# An antibody Fv against a bacterial TldD/PmbA family protein

The Fv covers a mixed surface on this bacterial TldD/PmbA family protein: parts of two helices, an exposed strand, an acidic turn and the last residues of the chain shown.

Target sequence: MTALARNKINSLVRILKNKSSVEFKHDELYYQVFESSEGGYAINVYSSDARDEDGELIYSNMIDGGLCSGSARDAVTFML

Starting design: VH: QVQLVQSGAELKKPGSSVKVSCKASGYTFTEYPTNWVKQAPGQGLEWIGRIDPETGEAHYNQDFKDKATLTVDKSTNTAYMELSSLRSEDTAVYYCARRIRPGGLDWGQGTLVTVSS VL: DIQMTQSPSTLSASVGDRVTITCKASENIYNRLSWYQQKPGKAPKLLIYGASNLQTGVPSRFSGSGSGTDFTLTISSLQPDDFATYYCGQAFTPSVTFGQGTKVEVK

Structure prediction before any mutation:
Amino acid sequence: MTALARNKINSLVRILKNKSSVEFKHDELYYQVFESSEGGYAINVYSSDARDEDGELIYSNMIDGGLCSGSARDAVTFML
Amino acid sequence: QVQLVQSGAELKKPGSSVKVSCKASGYTFTEYPTNWVKQAPGQGLEWIGRIDPETGEAHYNQDFKDKATLTVDKSTNTAYMELSSLRSEDTAVYYCARRIRPGGLDWGQGTLVTVSS
Amino acid sequence: DIQMTQSPSTLSASVGDRVTITCKASENIYNRLSWYQQKPGKAPKLLIYGASNLQTGVPSRFSGSGSGTDFTLTISSLQPDDFATYYCGQAFTPSVTFGQGTKVEVK
């Protein structure tokens, strides 16, 4: 999990563009932003970074989410 | 505690411009976008746009792209909205807002801008 | 953009009444809907987030329900302090949108 001690938005956008997904912590919440199979980006927000035995963030901890048809920067920032 | 404190009411003539300020406290200003919302008298809420405080880049509602300009001053933790070429239909209360809690906004107290000849 | 439609636009009620306000989104927004209360001359105040979660300091007579496209705000027993205008809003997408408002006024 990438820490957001200084909230390096530019770095997160670069990772998202290069790797098609990025995870980060912000204000005690855990964000997962990724390219959607239908185009654009999906955002999942979790209350915990706990992972199941497959290494995935635990669905029952998801407390928010969104969809973004705009830029990678919009996808990283609009739900902050 | 999160607080957004806006500048005072403005009385302006048509054709002029106005710059409304929104001073943030109780959070790390550069980590949260600032949103702006218009409420014309007796009307509902209309989102104007949002500004990324780290880069200074703004995302606008298309209806406001030629009317509003959003900026920030990181050294004073202050967001600004400038309205240009003011007309009577720009008379409204303008709010700044920040996302708190998943899916919710916390609002400044509002700034009345009145455009009158 | 996601359009939000509230009903009714105006509602006359008495203290003690159960009040129900509805909000319909033009697209699925899951449970990512908020309710706000606004009194004349004041900023909107967040009441409910995530469709059903009560914001800190909001009286328990307020509740929210719904998911997908259909949402409801309920005031179980209306109090004098509750005469106000109520808005639903969504920030599920980058373009934030609000319902047109429901004014709850004294019968």

Numbering is sequential along each chain, with no antibody scheme. Binder residues are marked heavy or light, and unmarked residues in the contact descriptions belong to the target. All structures and binding outcomes are computed, not measured. Each mutant is built on and compared with the working design, the best so far, and replaces it only when predicted to improve on it.

## 1. CDR-H1 and CDR-H2

In predicted binding, heavy P33->N/T55->I is a large improvement and becomes the working design. Heavy P33 rests on T77, whereas asparagine hydrogen-bonds to R6 and the T77 and L80 backbones. Its own backbone also bonds to L80, against which it packs. Heavy position 55 stays peripheral, and contacts with D64 and G65 thin out. The asparagine's polar network is the likelier cause, though neither mutation is isolated.

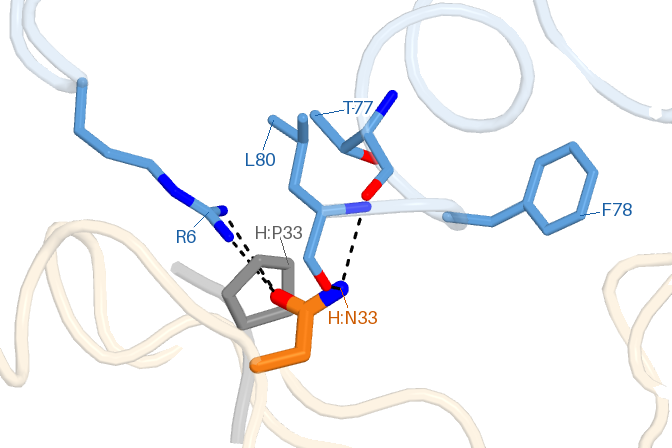
Heavy P33->N beside R6, T77, F78 and L80, with the old side chain gray, the new one orange and target residues blue. Only one of the repeated predictions is pictured each time, with dashes for its possible hydrogen bonds; the text counts only contacts that most of the models share.

## 2. CDR-H1 and CDR-H3

Heavy Y32->W/R101->T is predicted to bind far worse, and the complex cannot be modelled reliably. Heavy Y32 hydrogen-bonds to D27, while heavy R101 forms a salt bridge with it and lies against L29. Replacing both plausibly leaves this acidic residue without a partner.

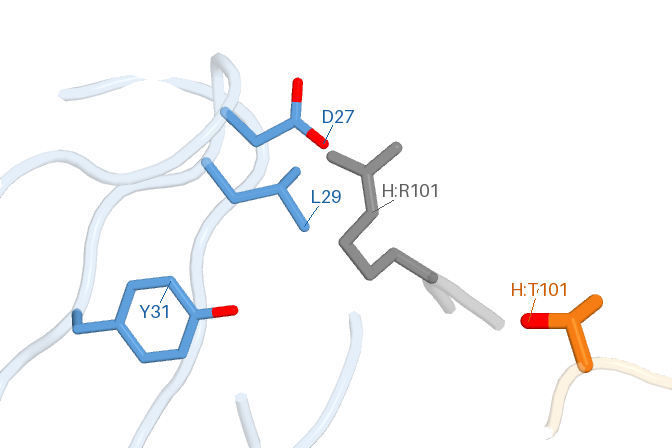
Heavy R101->T, laid onto the earlier pose, near D27, L29 and Y31.

## 3. CDR-H2

Computed affinity after heavy D52->T turns out higher, and the mutation is kept. Aspartate's salt bridge with R6 gives way to threonine packing against T77. Heavy N33 adds a bond to the F78 backbone, and heavy E54 reaches A5 and the R6 backbone. A small neutral residue may let its neighbors settle more closely.

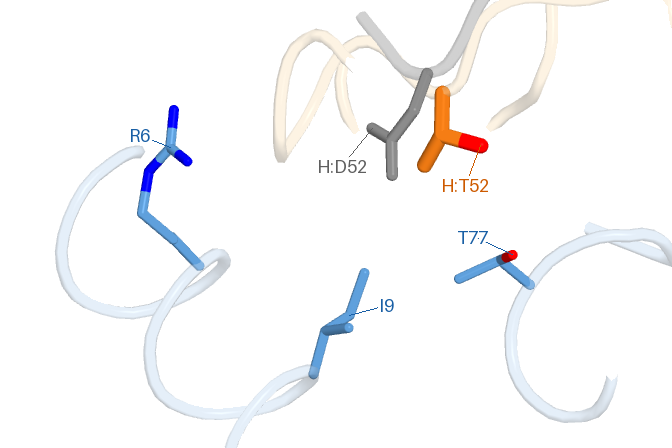
Heavy D52->T with R6, I9 and T77.

## 4. CDR-H1 and CDR-H2

Heavy E31->S/Y32->H/R50->Y is modelled as stabilizing, and all three mutations carry forward. Serine keeps the backbone bond to H26 and shifts its packing from H26 to D27, while histidine gives up tyrosine's bond to D27. Heavy Y50 retains the F78 contact and adds a hydrogen bond to T77. That bond, or one less negative charge near D27, may outweigh heavy E54's lost contacts with R6 and I9.

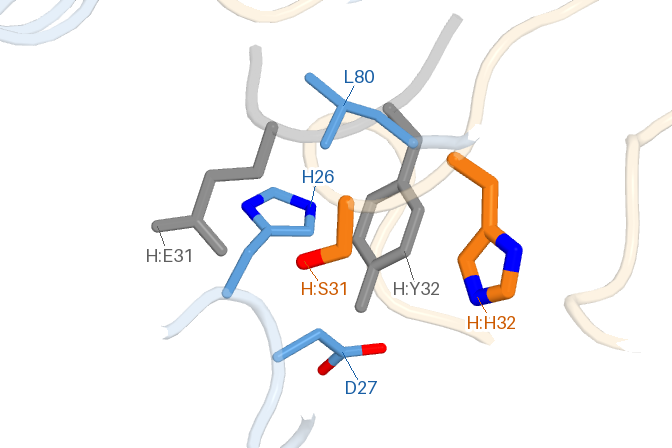
Heavy E31->S/Y32->H near H26, D27 and L80.

## 5. CDR-H2

Heavy T52->N/I55->Y/E57->Q is a large step backward in predicted binding. Heavy position 52 makes little contact either way. Heavy I55, by now against R6 and I9, becomes a tyrosine that lies on A5 and I9 without the backbone bond to R6. Glutamine still touches R73 but cannot keep glutamate's salt bridge, and heavy R99 releases the M79 backbone. These polar losses probably add up.

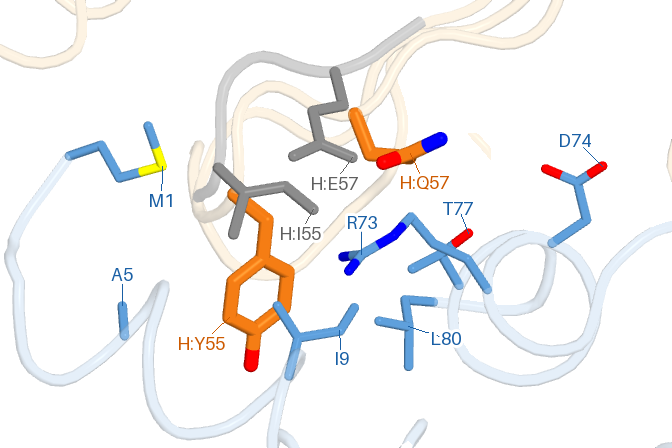
Heavy I55->Y/E57->Q among target residues including A5, I9 and R73.

## 6. CDR-H1, CDR-H2 and CDR-L3

According to the prediction, heavy N33->F/Y50->R with light F92->Y binds far worse, and in a different pose. Heavy position 33 leaves the T77–L80 backbone for M62 and D64, and heavy position 50 leaves T77 and F78 for the M62 backbone. Light position 92 moves from the G65–L67 strand to L29. Phenylalanine cannot supply asparagine's side-chain bonds, which may unseat the Fv.

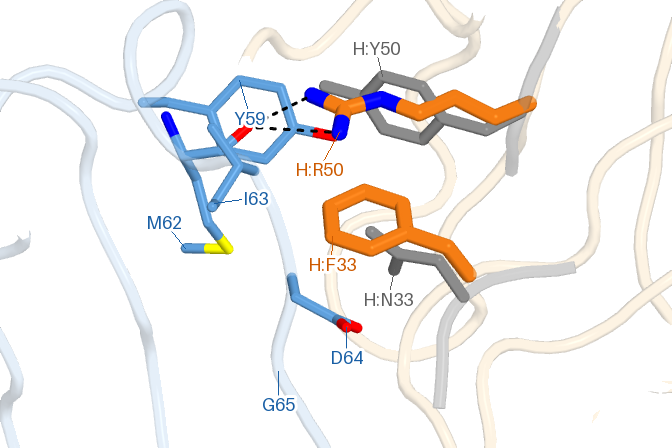
Heavy N33->F/Y50->R near M62, I63 and D64, with the old binder laid onto the new pose.

## 7. CDR-H1 and CDR-L3

Predicted affinity after heavy N33->W with light P94->W is far lower, with no dependable pose. The original residues bond to the target's tail and pack against C68 and F78, respectively. Two bulky indoles may not fit these close contacts.

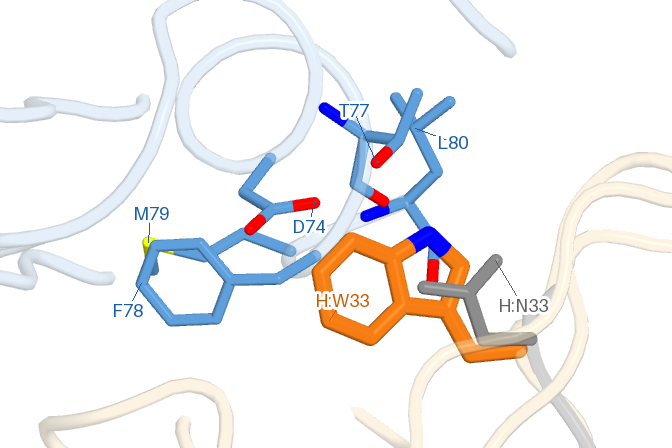
Heavy N33->W, laid onto the earlier pose, beside T77, F78, M79 and L80.

## 8. The three heavy CDRs

Heavy N33->F/I55->T/R99->K is computed to be strongly destabilizing, and its placement is uncertain. It alters the asparagine on the tail, the isoleucine against R6 and I9, and the CDR-H3 arginine linking D64 to the M79 backbone. Lysine keeps the charge but offers fewer hydrogen-bonding directions. Any of these could contribute.

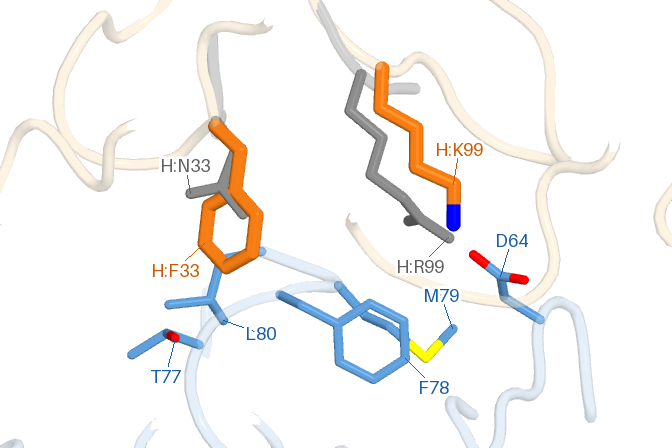
Heavy N33->F/R99->K, laid onto the earlier pose, near D64 and T77–L80.

## 9. CDR-H1 and CDR-L3

In predicted binding, heavy H32->Y/N33->P with light F92->Y is a major setback. Heavy Y32 regains its bond to D27, and light Y92 preserves phenylalanine's strand contacts. Proline packs against F78 and L80 but has no hydrogen-bond donor, so asparagine's network disappears. Heavy R99 also loses its bonds to D64 and M79. New contacts from heavy Y50 and R101 apparently cannot compensate.

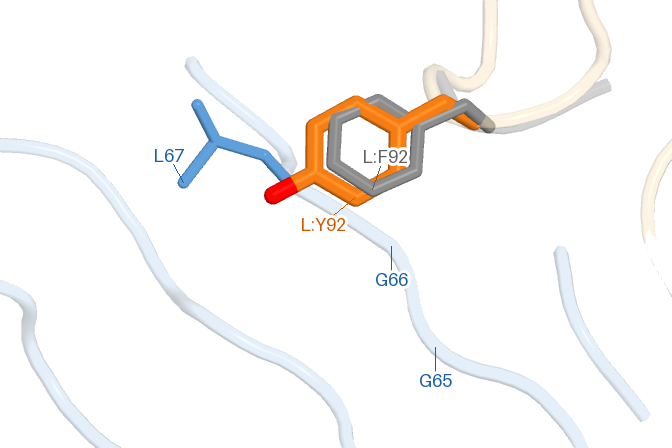
Light F92->Y against G65, G66 and L67.

## 10. CDR-H2 and CDR-L3

Heavy I55->T with light F92->Y is predicted to bind worse. Threonine keeps isoleucine's contacts with R6 and I9, and tyrosine keeps phenylalanine's with G65–L67, so the local contacts do not explain the result. Elsewhere, heavy R99 loses its D64 salt bridge.

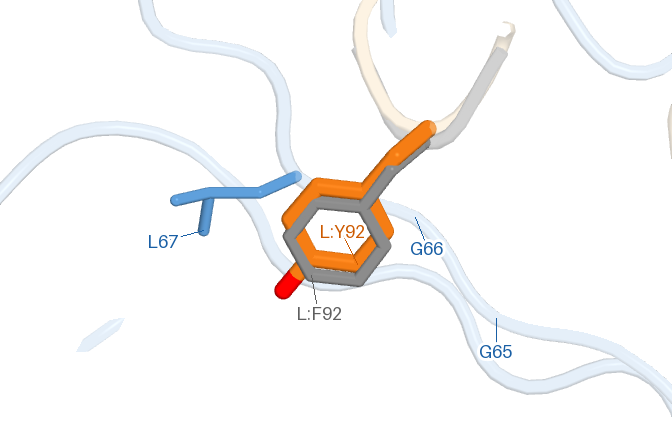
Light F92->Y beside the G65–L67 strand.

## 11. The three heavy CDRs

Expected affinity after heavy H32->L/I55->T/R101->K is much lower, and no credible complex emerges. Heavy H32 only grazes the target, and heavy I55 covers R6 and I9. Heavy R101 bonds to H26 and Y31, pairs with D27 and lies on L29. Lysine may be unable to span that network, although the mutations cannot be separated.

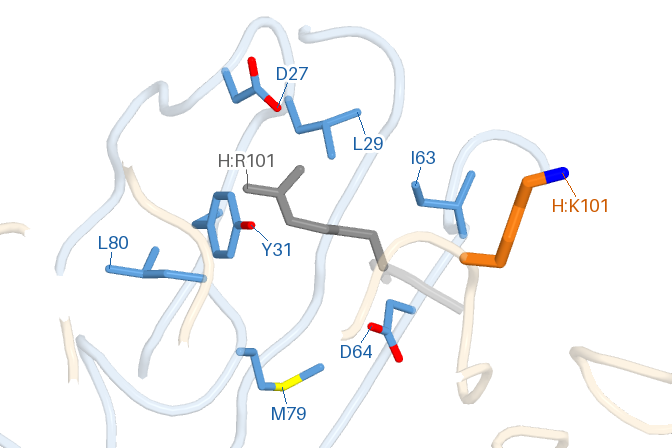
Heavy R101->K, laid onto the earlier pose, among target residues including D27, L29 and Y31.

## 12. CDR-H3, CDR-L1 and CDR-L3

Heavy R99->N with light R32->H/F92->M is modelled as roughly neutral, so the working design stays. Both replaced arginines lose their D64 salt bridges, but heavy R101 takes over at D64 and M79, and heavy N99 bonds to the F78 and L80 backbones. Histidine packs against D64 and G65, while methionine keeps the G66 and L67 contacts. Heavy Y50 loses its T77 bond. Gains and losses seem to cancel.

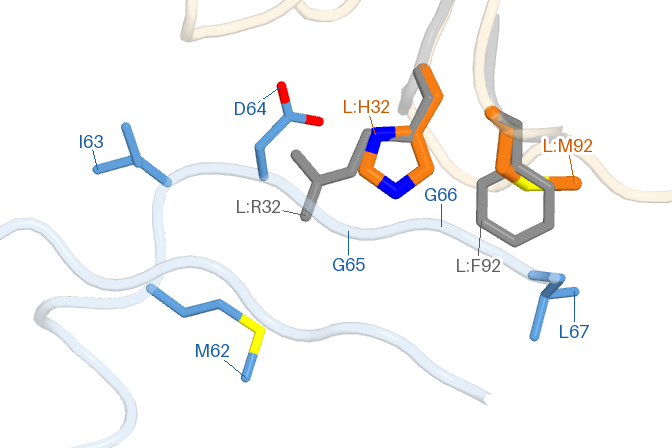
Light R32->H/F92->M along M62–L67.

## 13. CDR-L3

Light T93->Y is a step backward in predicted binding. Threonine only brushes L67 and F78, whereas tyrosine packs against L67. The added contact does not explain the decline.

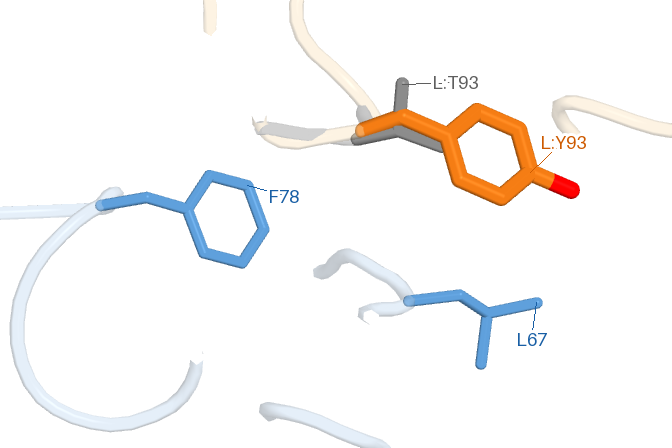
Light T93->Y near L67 and F78.

## 14. CDR-H2 and CDR-L3

The prediction has heavy T52->E/I55->Y with light F92->I binding worse. Heavy position 52 remains marginal, while tyrosine keeps the R6 and I9 packing and bonds to the R6–K8 backbone. Light I92 holds G66 and L67 but lets go of G65. Heavy R99 loses its bonds to D64 and M79, which may outweigh the new peripheral contacts.

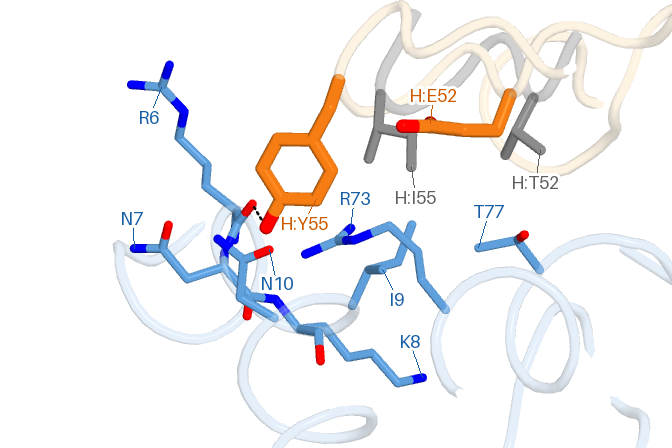
Heavy T52->E/I55->Y near R6–N10, R73 and T77.

## 15. CDR-L1 and CDR-L3

Computed affinity after light R32->E/F92->R turns out far lower. Glutamate replaces a salt bridge to D64 with a nearby like charge. Arginine keeps the backbone bond to L67 but loses the packing there. Both new residues bond to the G65 backbone, yet repulsion and lost hydrophobic contact probably dominate.

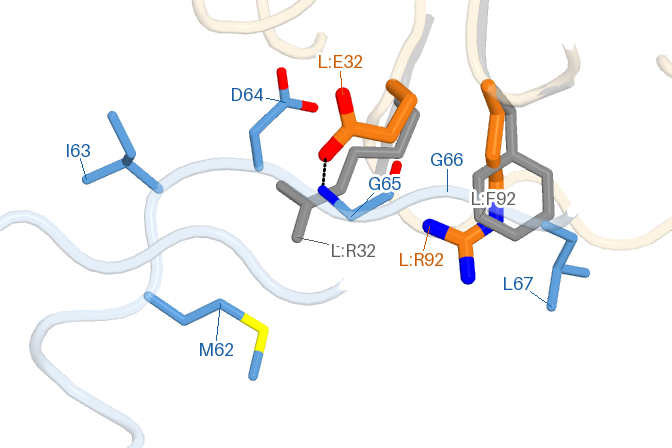
Light R32->E/F92->R along M62–L67.

## 16. CDR-H3

Heavy R99->W is predicted to be strongly destabilizing. Tryptophan hardly reaches D64 and abandons M79. Heavy R101 steps in at both, as in mutant 12, but that mutant also has an asparagine bonding to the tail. The contrast suggests that heavy position 99 needs polar contacts of its own.

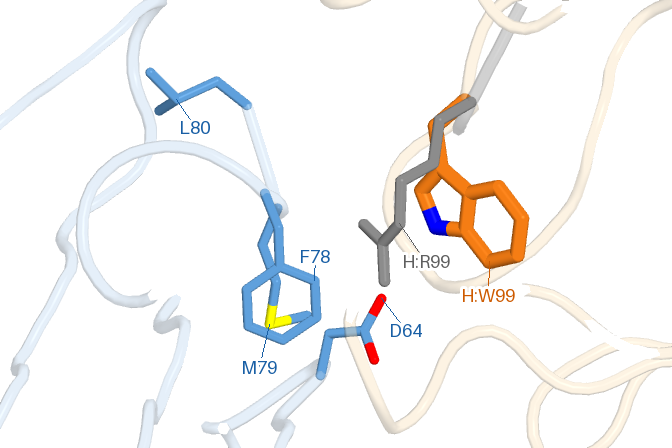
Heavy R99->W near D64, F78, M79 and L80.

## The resulting design

Mutant 4 is the best overall, with a confidently modelled interface and far better predicted binding than the start. It carries heavy E31->S/Y32->H/P33->N/R50->Y/D52->T/T55->I and an unchanged light chain.

Final design: VH: QVQLVQSGAELKKPGSSVKVSCKASGYTFTSHNTNWVKQAPGQGLEWIGYITPEIGEAHYNQDFKDKATLTVDKSTNTAYMELSSLRSEDTAVYYCARRIRPGGLDWGQGTLVTVSS VL: DIQMTQSPSTLSASVGDRVTITCKASENIYNRLSWYQQKPGKAPKLLIYGASNLQTGVPSRFSGSGSGTDFTLTISSLQPDDFATYYCGQAFTPSVTFGQGTKVEVK

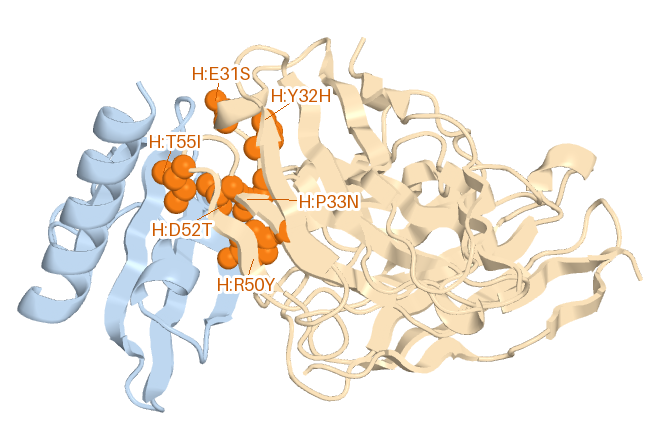
The whole final complex, with the target pale blue, the binder pale orange and side chains that differ from the start as orange spheres.

## What this target wants

The predictions favor hydrogen bonds to the target's T77–L80 backbone, supplied by asparagine at heavy 33. Every mutant replacing that asparagine fares far worse, although each carries other mutations too. Nearby, the favored design has a small neutral threonine at heavy 52, tyrosine at heavy 50 against T77 and F78, and isoleucine at heavy 55 over R6 and I9.

The target's charges are best matched in the models by heavy R101 at D27, heavy R99 and light R32 at D64, and heavy E57 at R73. The G65–C68 strand suits hydrophobic packing from light F92 and P94, with a backbone bond to L67.

The predictions argue against aromatics at heavy 33, tryptophan at heavy 99, tyrosine at light 93 and an acidic residue facing D64. Only the heavy 99 and light 93 warnings rest on single mutations.